# Supplementary note: sequence changes in a minibinder against an antibiotic biosynthesis monooxygenase

The target is an antibiotic biosynthesis monooxygenase from Paracoccus; the sequence shown may be one domain of it.

Target sequence: MLPSFMLQGIPVSRDTGMPITVFRSRVHEETRQAYVETGKKMAEIGSRMPGFVLIKTFRADDGEQVTIVEFTSDEHQQAWANHPEHLEARKHGRETWFDEYDISVCEVIRRDKKP

Starting binder, 69 residues: NEPRLLSVQRLTFTVQDDGRERTVILTHYRYIDENGRRMQAFRLRDADDPSDDSIFVARKDANGPFFFF

Predicted starting complex, target first:
Amino acid sequence: MLPSFMLQGIPVSRDTGMPITVFRSRVHEETRQAYVETGKKMAEIGSRMPGFVLIKTFRADDGEQVTIVEFTSDEHQQAWANHPEHLEARKHGRETWFDEYDISVCEVIRRDKKP
Amino acid sequence: NEPRLLSVQRLTFTVQDDGRERTVILTHYRYIDENGRRMQAFRLRDADDPSDDSIFVARKDANGPFFFF
């Protein structure tokens, strides 16, 4: 059940259950170029994985980044999470690219989309 | 038991989309649910398009600490 403070002004819909990852981070600026190049490669590979729905990355003026990744099922998300090239990039990022990060594996509770 | 809000962080992003600038807002909620458990949720919306508005609730599974970045 969603708390009322979240539902202000939102029509409720039942397009739910799909896994989505919210990845908040700050990139160590000296490594940003390498991070961006690897991220483009990962987005290309991820977009060809079974069950891929979307990858979106947003950058705030203060330097924080958010990446949103959605798959149709937990099995497909886990296959992406465990893809050998993705595992390598994740290890490298943990060791070098990120000054901080926060990863939340979520499920979609409500989705409203314009056709 | 009523949910209790612990914190709200709002992140605002300017996005270029087909030569058009759009404002995207991500709101990160941390709260205590009706069962006393710590929860996180996110609302992702387009400030310029009220029909583009989604809510995600974080799962409490312990696997997969690192995904795509």

All structures, contacts and shifts in binding described here are a model's predictions; none has been observed in an experiment.

## The first two strands and the C-terminal tail

The first round combines Val15Arg/His28Lys/Phe69Thr. In the starting binder, Val15 on strand one lies against the target's Phe58, His28 on strand two hydrogen-bonds to Arg24, and Phe69 in the tail sits among Tyr35, Arg90, Trp97 and Phe98. Relative to this starting reference, predicted affinity is raised, and all three changes are carried forward. The pose shifts. Lys28 now forms a salt bridge with the target's Asp102, though close to the like-charged Arg24, while Arg15 and Thr69 hold no lasting contact. Binder Gln9 gains hydrogen bonds to Asp62 and Glu64. The new charge pairing may contribute, but the three changes cannot be separated.

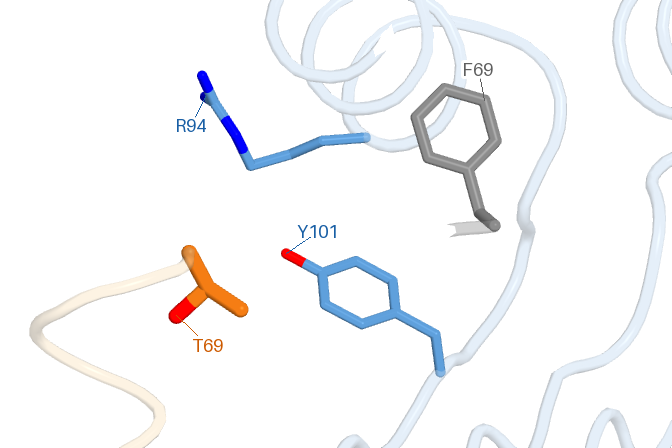
Phe69Thr, with the old binder laid onto the new pose: old side chain gray, new one orange, target residues Arg94 and Tyr101 blue. In every panel, a dashed line is a polar contact in that particular model; a bond that most other predictions lack is treated as absent in the text.

The next round is Arg4Leu/Tyr29Leu/Arg43Asn. Arg4, on strand one, has no lasting target contact; Tyr29, on strand two, rests on the target's Leu2, and Arg43, on strand three, on Phe5. This variant is thought to leave the binder far less able to bind, so the reference stays. The model finds no reliable arrangement for the complex, and new contacts cannot be read. Losing the aromatic ring at 29 may matter, but the round does not isolate it.

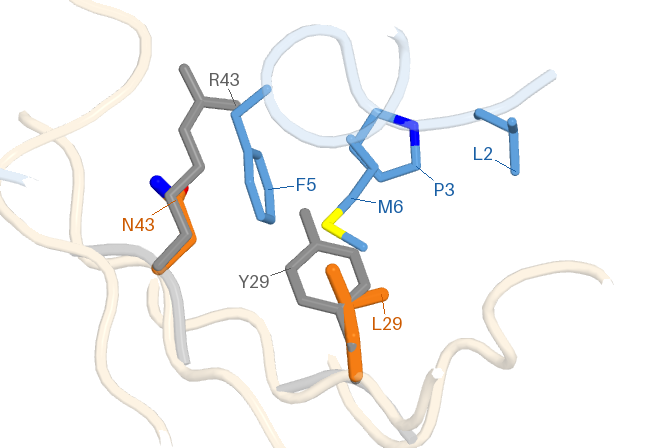
Tyr29Leu and Arg43Asn, with target residues Leu2, Pro3, Phe5 and Met6.

Gln9Ala/Ser51Asp follows. Gln9, on strand one, hydrogen-bonds to the target's Arg24, Asp62 and Glu64 and lies against Ala60; Ser51, in a loop, only grazes Asp112, Lys113 and Lys114. The prediction flags a large loss of affinity, and the reference is kept. No trustworthy pose emerges. Alanine cannot replace the side-chain hydrogen bonds of glutamine, which is a plausible part of the cause.

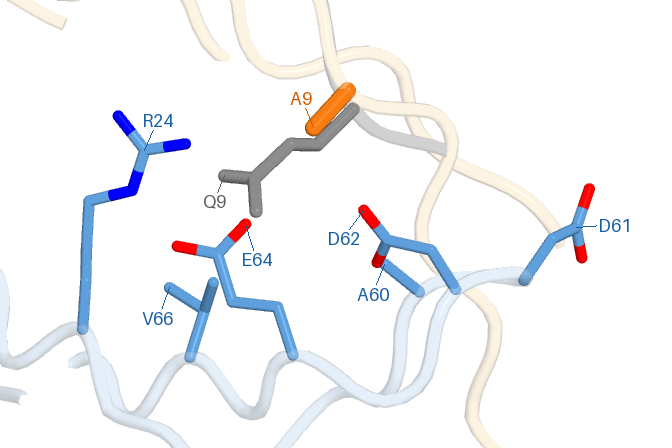
Gln9Ala, with target residues Arg24, Ala60, Asp61, Asp62, Glu64 and Val66.

## Strand four and the target's Arg110

Ile55Glu/Phe68Leu changes strand four and the tail. Ile55 pairs backbone to backbone with the target's Ile109 and Arg110 and lies against both, as well as Phe5 and Met6; Phe68 rests on Arg90. Within the binding region, this pair of changes is predicted to favor binding, and the variant becomes the reference. Glu55 keeps the backbone pairing and adds a salt bridge with Arg110, whereas Leu68 has no lasting contact. An acid facing an arginine is a likely source of the gain, though the tail changed too.

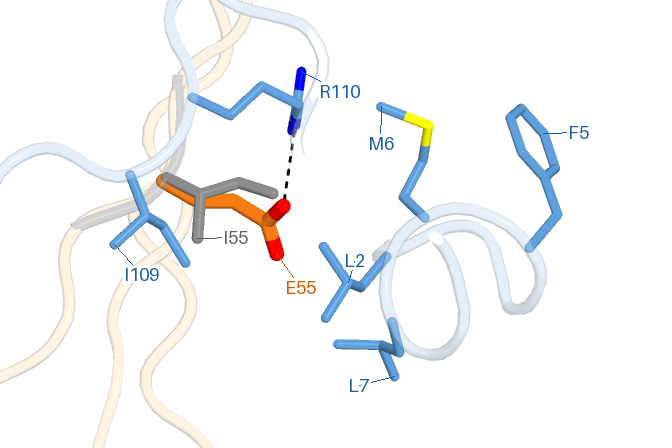
Ile55Glu, with target residues Leu2, Phe5, Met6, Leu7, Ile109 and Arg110.

Consider Arg43Ile/Ser54Asp/Phe56Met. Arg43 sits near the like-charged Arg110 of the target, Ser54 lies against Arg111, and Phe56, on strand four, fills a patch formed by Ile20, Val22, Cys106 and Val108. Relative to the reference, affinity is predicted to fall sharply, and none of the changes is kept. The model cannot place this variant dependably. Methionine lacks the flat ring of phenylalanine and may fill the patch less well, but its two companions are not ruled out.

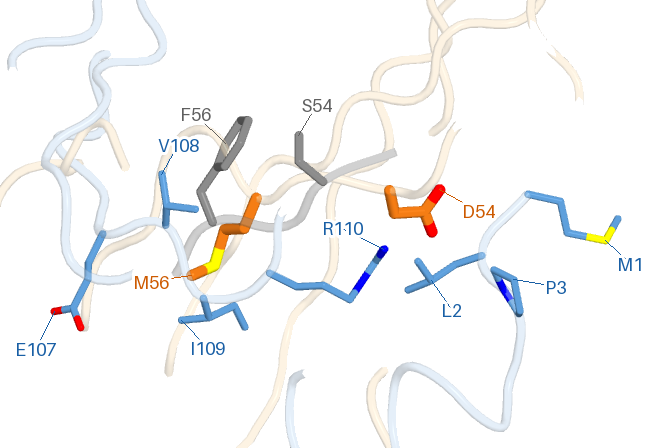
Phe56Met and Ser54Asp, laid onto the earlier design's pose, with target residues Met1, Leu2, Pro3, Glu107, Val108, Ile109 and Arg110.

## Strand one and the loop after strand four

Thr12Ile/Phe66Tyr comes next. Thr12 pairs through its backbone with the target's Arg59 and also uses its side chain to hydrogen-bond to that residue's backbone; Phe66, in the loop, has no lasting contact. The variant is thought to be about as able to bind as the reference, which stays unchanged. The pose shifts: Ile12 keeps only the backbone pairing, while Tyr66 settles against Gln77 and Val105. The lost hydrogen bond and the new loop contacts may offset each other.

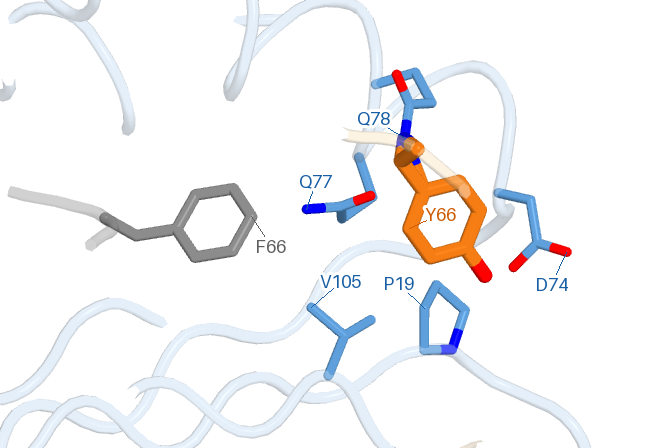
Phe66Tyr, with the old binder laid onto the new pose and target residues Pro19, Asp74, Gln77, Gln78 and Val105.

Ala62Gly/Pro65Ser stays in the same loop. Ala62 has no lasting target contact, and Pro65 lies against Tyr101. The flag here is a probable no-op for affinity, and the reference stands. Gly62 remains free of the target, and Ser65 makes only light contact with Ile103, Ser104 and Val105. Binder Leu68 takes up a place against Tyr101, which may compensate for the proline.

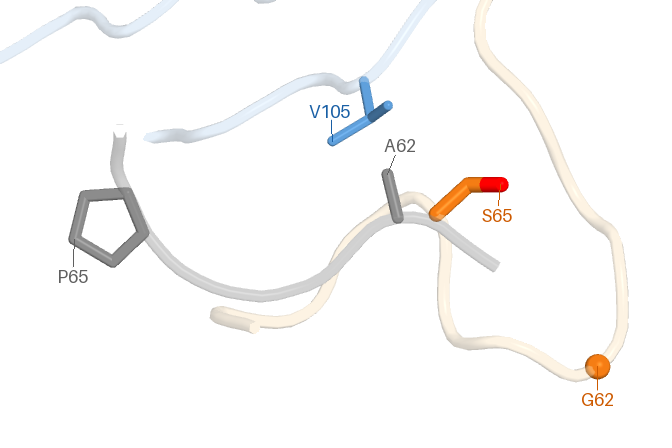
Pro65Ser and Ala62Gly, with the old binder laid onto the new pose and target residue Val105.

Gln9Phe/Ala58Thr returns to strand one. Gln9 holds its hydrogen bonds to the target's Arg24, Asp62 and Glu64 and touches Ala60 and Asp62; Ala58, at the end of strand four, lightly meets Ser104, Val105 and Cys106. These changes are predicted to disfavor binding, and the reference is retained. The pose shifts, Phe9 rests only on Arg24, and Thr58 keeps the same light contacts. Binder Lys28 also loses its salt bridge with Asp102. Phenylalanine has no side-chain hydrogen bonds to offer these charged residues, a likely handicap.

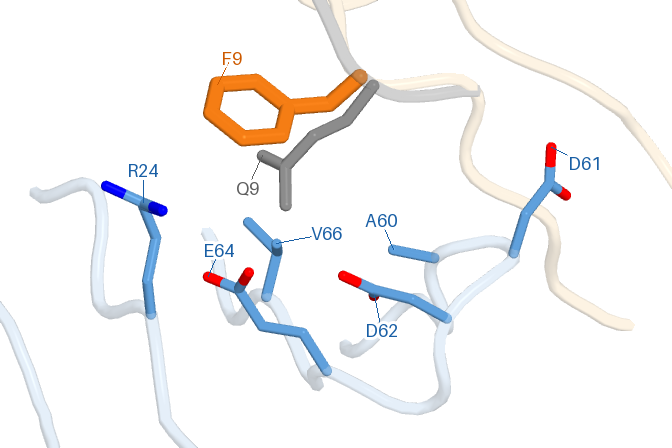
Gln9Phe, with target residues Arg24, Ala60, Asp61, Asp62, Glu64 and Val66.

## The aromatic core of strands three and four

Consider Phe13Trp/Phe42Ile/Val57Glu. Phe13 lies against the target's Lys56 and Phe58; Phe42, on strand three, covers Val22, Ser104 and Cys106; Val57, on strand four, pairs with the backbone of Glu107 and rests on Ile109. Relative to the reference, predicted affinity drops heavily, so all three changes are dropped. Trp13 and Glu57 keep their predecessors' contacts, but Ile42 reaches only Val22. Binder Phe56 also loses Val22. The smaller side chain at 42 may leave the core underfilled, though the round does not prove it.

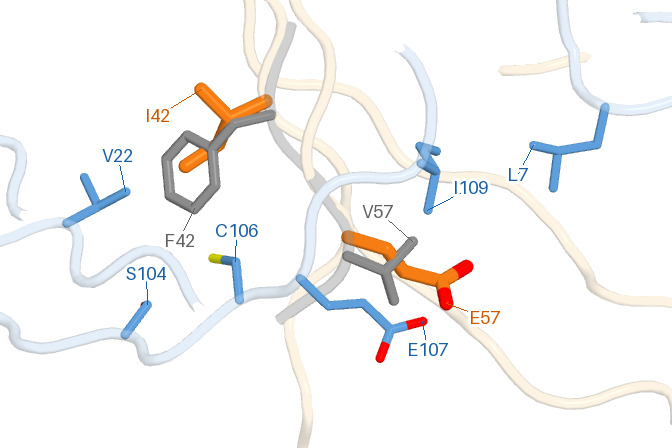
Val57Glu and Phe42Ile, with target residues Leu7, Val22, Ser104, Cys106, Glu107 and Ile109.

Ser54Tyr/Phe56Val/Pro65Thr follows. Ser54 lies on the target's Arg111, Phe56 on Ile20, Val22, Cys106 and Val108, and Pro65 on Tyr101. The variant is thought to be less able to bind, and the reference remains. In a shifted pose, Tyr54 adds Ile20, Val56 gives up Val22 but meets Glu107, and Thr65 loses Tyr101. Binder Asp53 loses a backbone hydrogen bond to Arg110. Valine is smaller than phenylalanine and probably fills the patch less fully.

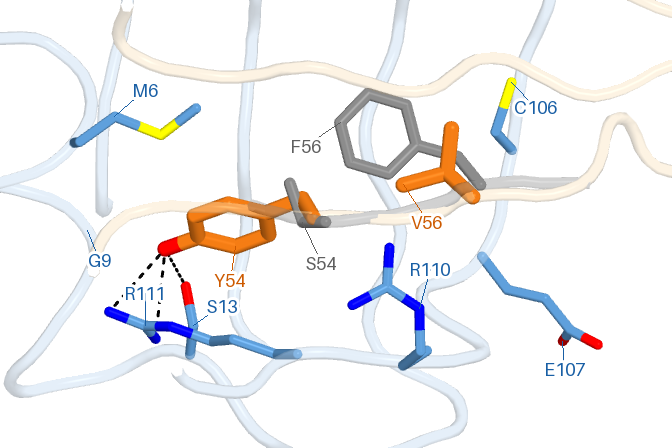
Phe56Val and Ser54Tyr, with target residues Met6, Gly9, Ser13, Cys106, Glu107, Arg110 and Arg111.

In Gln9Tyr/Phe56Lys, the first position hydrogen-bonds to the target's Arg24, Asp62 and Glu64, and the second covers the Ile20, Val22, Cys106 and Val108 patch. The prediction raises a flag for a large affinity loss; the reference is not replaced. With no dependable pose, there are no contacts to compare. A charged lysine is poorly suited to such a greasy patch, although Tyr9 could also contribute.

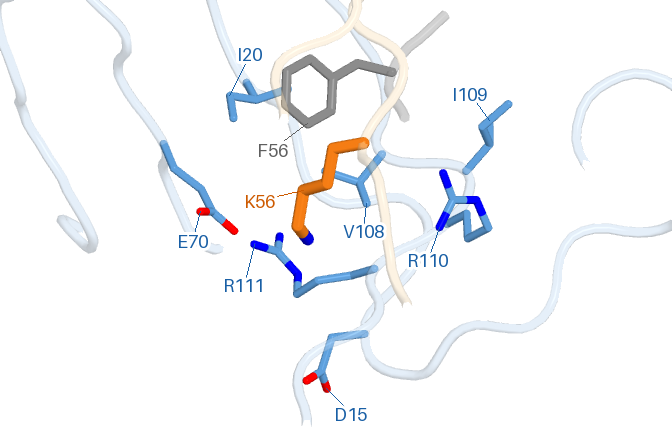
Phe56Lys, laid onto the earlier design's pose, with target residues Asp15, Ile20, Glu70, Val108, Ile109, Arg110 and Arg111.

Thr12Ile/Lys28Tyr/Phe56Trp touches three strands. Thr12 makes its two kinds of hydrogen bond to the target's Arg59, Lys28 its salt bridge with Asp102, and Phe56 its contacts with the greasy patch. Together these changes are predicted to disfavor binding strongly, and the reference holds. The model again fails to settle the complex. Tyrosine cannot supply lysine's positive charge to Asp102, and tryptophan may be too bulky at 56; the round cannot tell these apart.

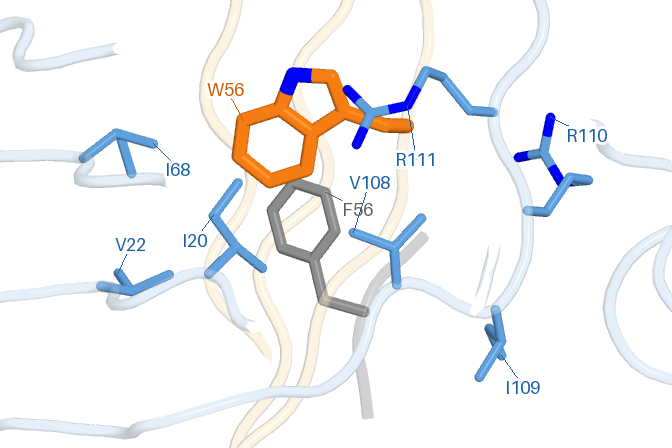
Phe56Trp, laid onto the earlier design's pose, with target residues Ile20, Val22, Ile68, Val108, Ile109, Arg110 and Arg111.

## The charged rim near Lys56 and the tail

Consider Asp17Glu/Leu68Phe. Neither Asp17, at the end of strand one, nor Leu68, in the tail, has a lasting target contact. Relative to the reference, affinity is predicted to rise, and both changes are carried into a new reference. Glu17 forms a salt bridge with the target's Lys56, and Phe68 rests on Met42. Binder Pro3 and Leu5 also reach Met6, while Gln9 loses Ala60 and Glu64. The longer acid probably helps by reaching the lysine, but the tail may share the credit.

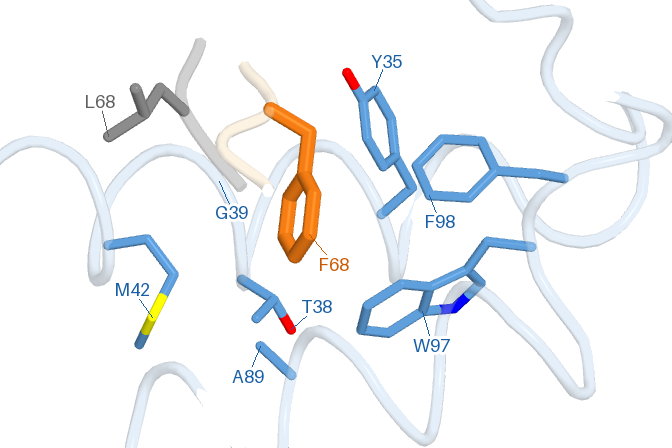
Leu68Phe, with target residues Tyr35, Thr38, Gly39, Met42, Ala89, Trp97 and Phe98.

Thr12Phe/Arg15Tyr/Val57Met follows. Thr12 brushes the target's Ala60; Arg15 lies against Lys56 and Phe58 and hydrogen-bonds to the backbone of Thr57; Val57 pairs with Glu107 and rests on Ile109. The variant is thought to be less able to bind, so the reference stays. Phe12 makes only light contacts, Tyr15 keeps Phe58 alone, and Met57 adds Phe5 while preserving the pairing. The Glu17 salt bridge and the Gln9 hydrogen bond to Arg24 disappear. These lost polar contacts may outweigh the added bulk.

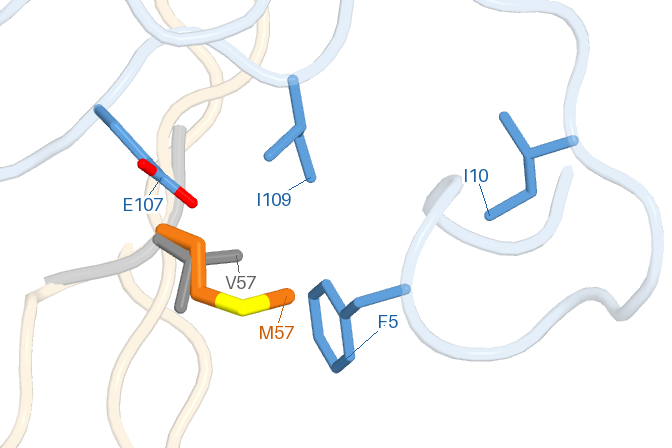
Val57Met, with target residues Phe5, Ile10, Glu107 and Ile109.

Arg59Lys/Phe66Tyr changes the loop after strand four. Arg59 forms salt bridges with the target's Asp74 and Glu107 and pairs with the backbone of Val105; Phe66 lies against Phe23 and Ile103. The flag is for a probable no-op in affinity, and the reference is unchanged. Lys59 keeps the Asp74 salt bridge and the pairing, touching Glu107 without a salt bridge, while Tyr66 moves to Gln78. Retaining the positive charge at 59 may explain the tolerance.

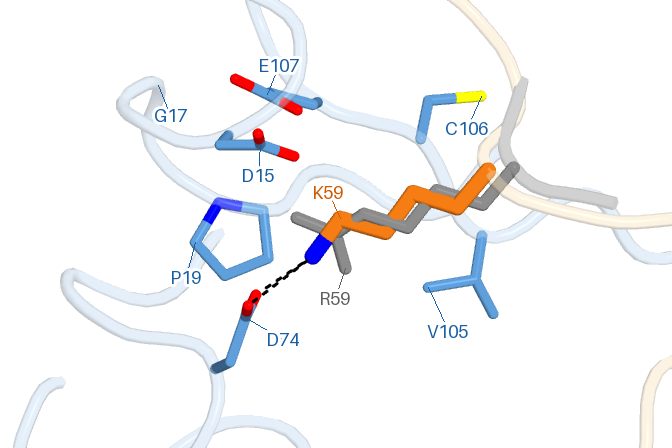
Arg59Lys, with target residues Asp15, Gly17, Pro19, Asp74, Val105, Cys106 and Glu107.

## Strand three, strand four and the tail together

Arg22Tyr/Phe42Gln/Pro65Asp spans three regions. Arg22 lies on the target's Phe58, near the like-charged Lys56; Phe42 covers Val22, Ser104 and Cys106; Pro65 lightly meets His86, Arg90 and Ile103. The combination is predicted to disfavor binding strongly, and the reference is kept. In a shifted pose, Tyr22 and Asp65 have no lasting contact, and Gln42 trades its packing for a hydrogen bond to Arg24. A polar side chain probably covers this patch less well than phenylalanine.

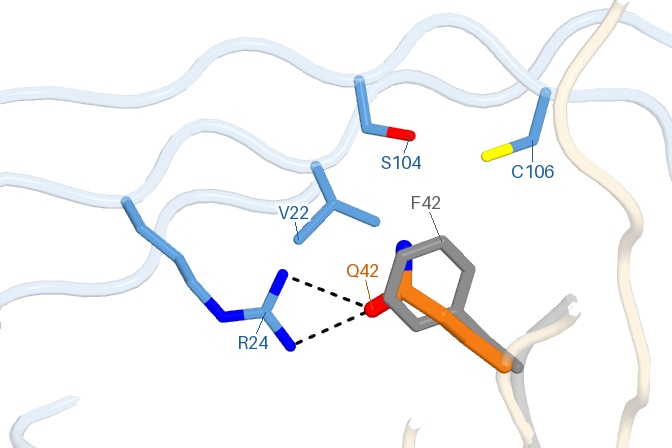
Phe42Gln, with target residues Val22, Arg24, Ser104 and Cys106.

Consider Arg15His/Glu55Leu/Phe67Glu. Arg15 contacts the target's Lys56, Phe58 and the backbone of Thr57; Glu55 forms a salt bridge with Arg110, hydrogen-bonds to Ser4 and pairs with Ile109 and Arg110; Phe67 rests on Met42. Relative to the reference, predicted affinity is much lower, and the changes are not adopted. The pose shifts. His15 loses Lys56, Leu55 keeps the pairing but exchanges its polar contacts for Met6 and Ile10, and Glu67 touches nothing steadily. Loss of the acid facing Arg110 is a likely factor, not an isolated one.

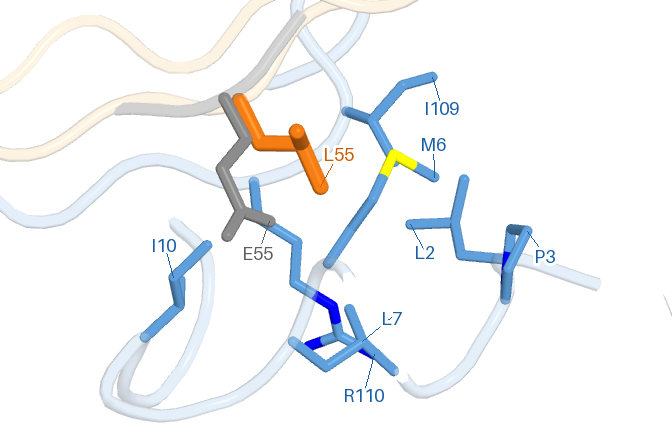
Glu55Leu, with target residues Leu2, Pro3, Met6, Leu7, Ile10, Ile109 and Arg110.

## The best design

The overall best is the reference set by Asp17Glu/Leu68Phe. It differs from the start by Val15Arg, Asp17Glu, His28Lys, Ile55Glu and Phe69Thr, with Phe68 restored, and is predicted to bind far better.

Best binder: NEPRLLSVQRLTFTRQEDGRERTVILTKYRYIDENGRRMQAFRLRDADDPSDDSEFVARKDANGPFFFT

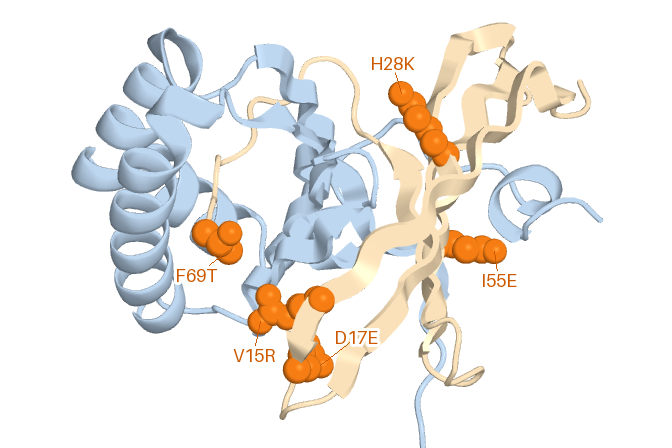
The whole complex, target pale blue and binder pale orange, with side chains that differ from the start as orange spheres.

## What this target wants from a binder

The predictions favor an aromatic core flanked by matched charges. Phe56 belongs over Ile20, Val22, Cys106 and Val108: methionine, valine, lysine and tryptophan all appear in losing rounds. Phe42 follows the same pattern against isoleucine and glutamine. Because every one of these changes had company, the preference is strong but not proven.

Around the core, the predictions favor an acid at 55 facing Arg110, glutamate at 17 for Lys56, lysine at 28 for Asp102, and a positive charge at 59 for Asp74. Arginine at 15 looks better than tyrosine or histidine, and glutamine at 9 better than alanine, phenylalanine or tyrosine, again with companions present. Val57 is best left alone, though its contacts do not explain why.

Phe66 tolerates tyrosine. Position 68 remains unclear, since leucine and phenylalanine each arrived in an improving round. What to avoid is trading the core aromatics for smaller, bulkier or polar side chains, or giving up a charge that already has an opposite partner on the target.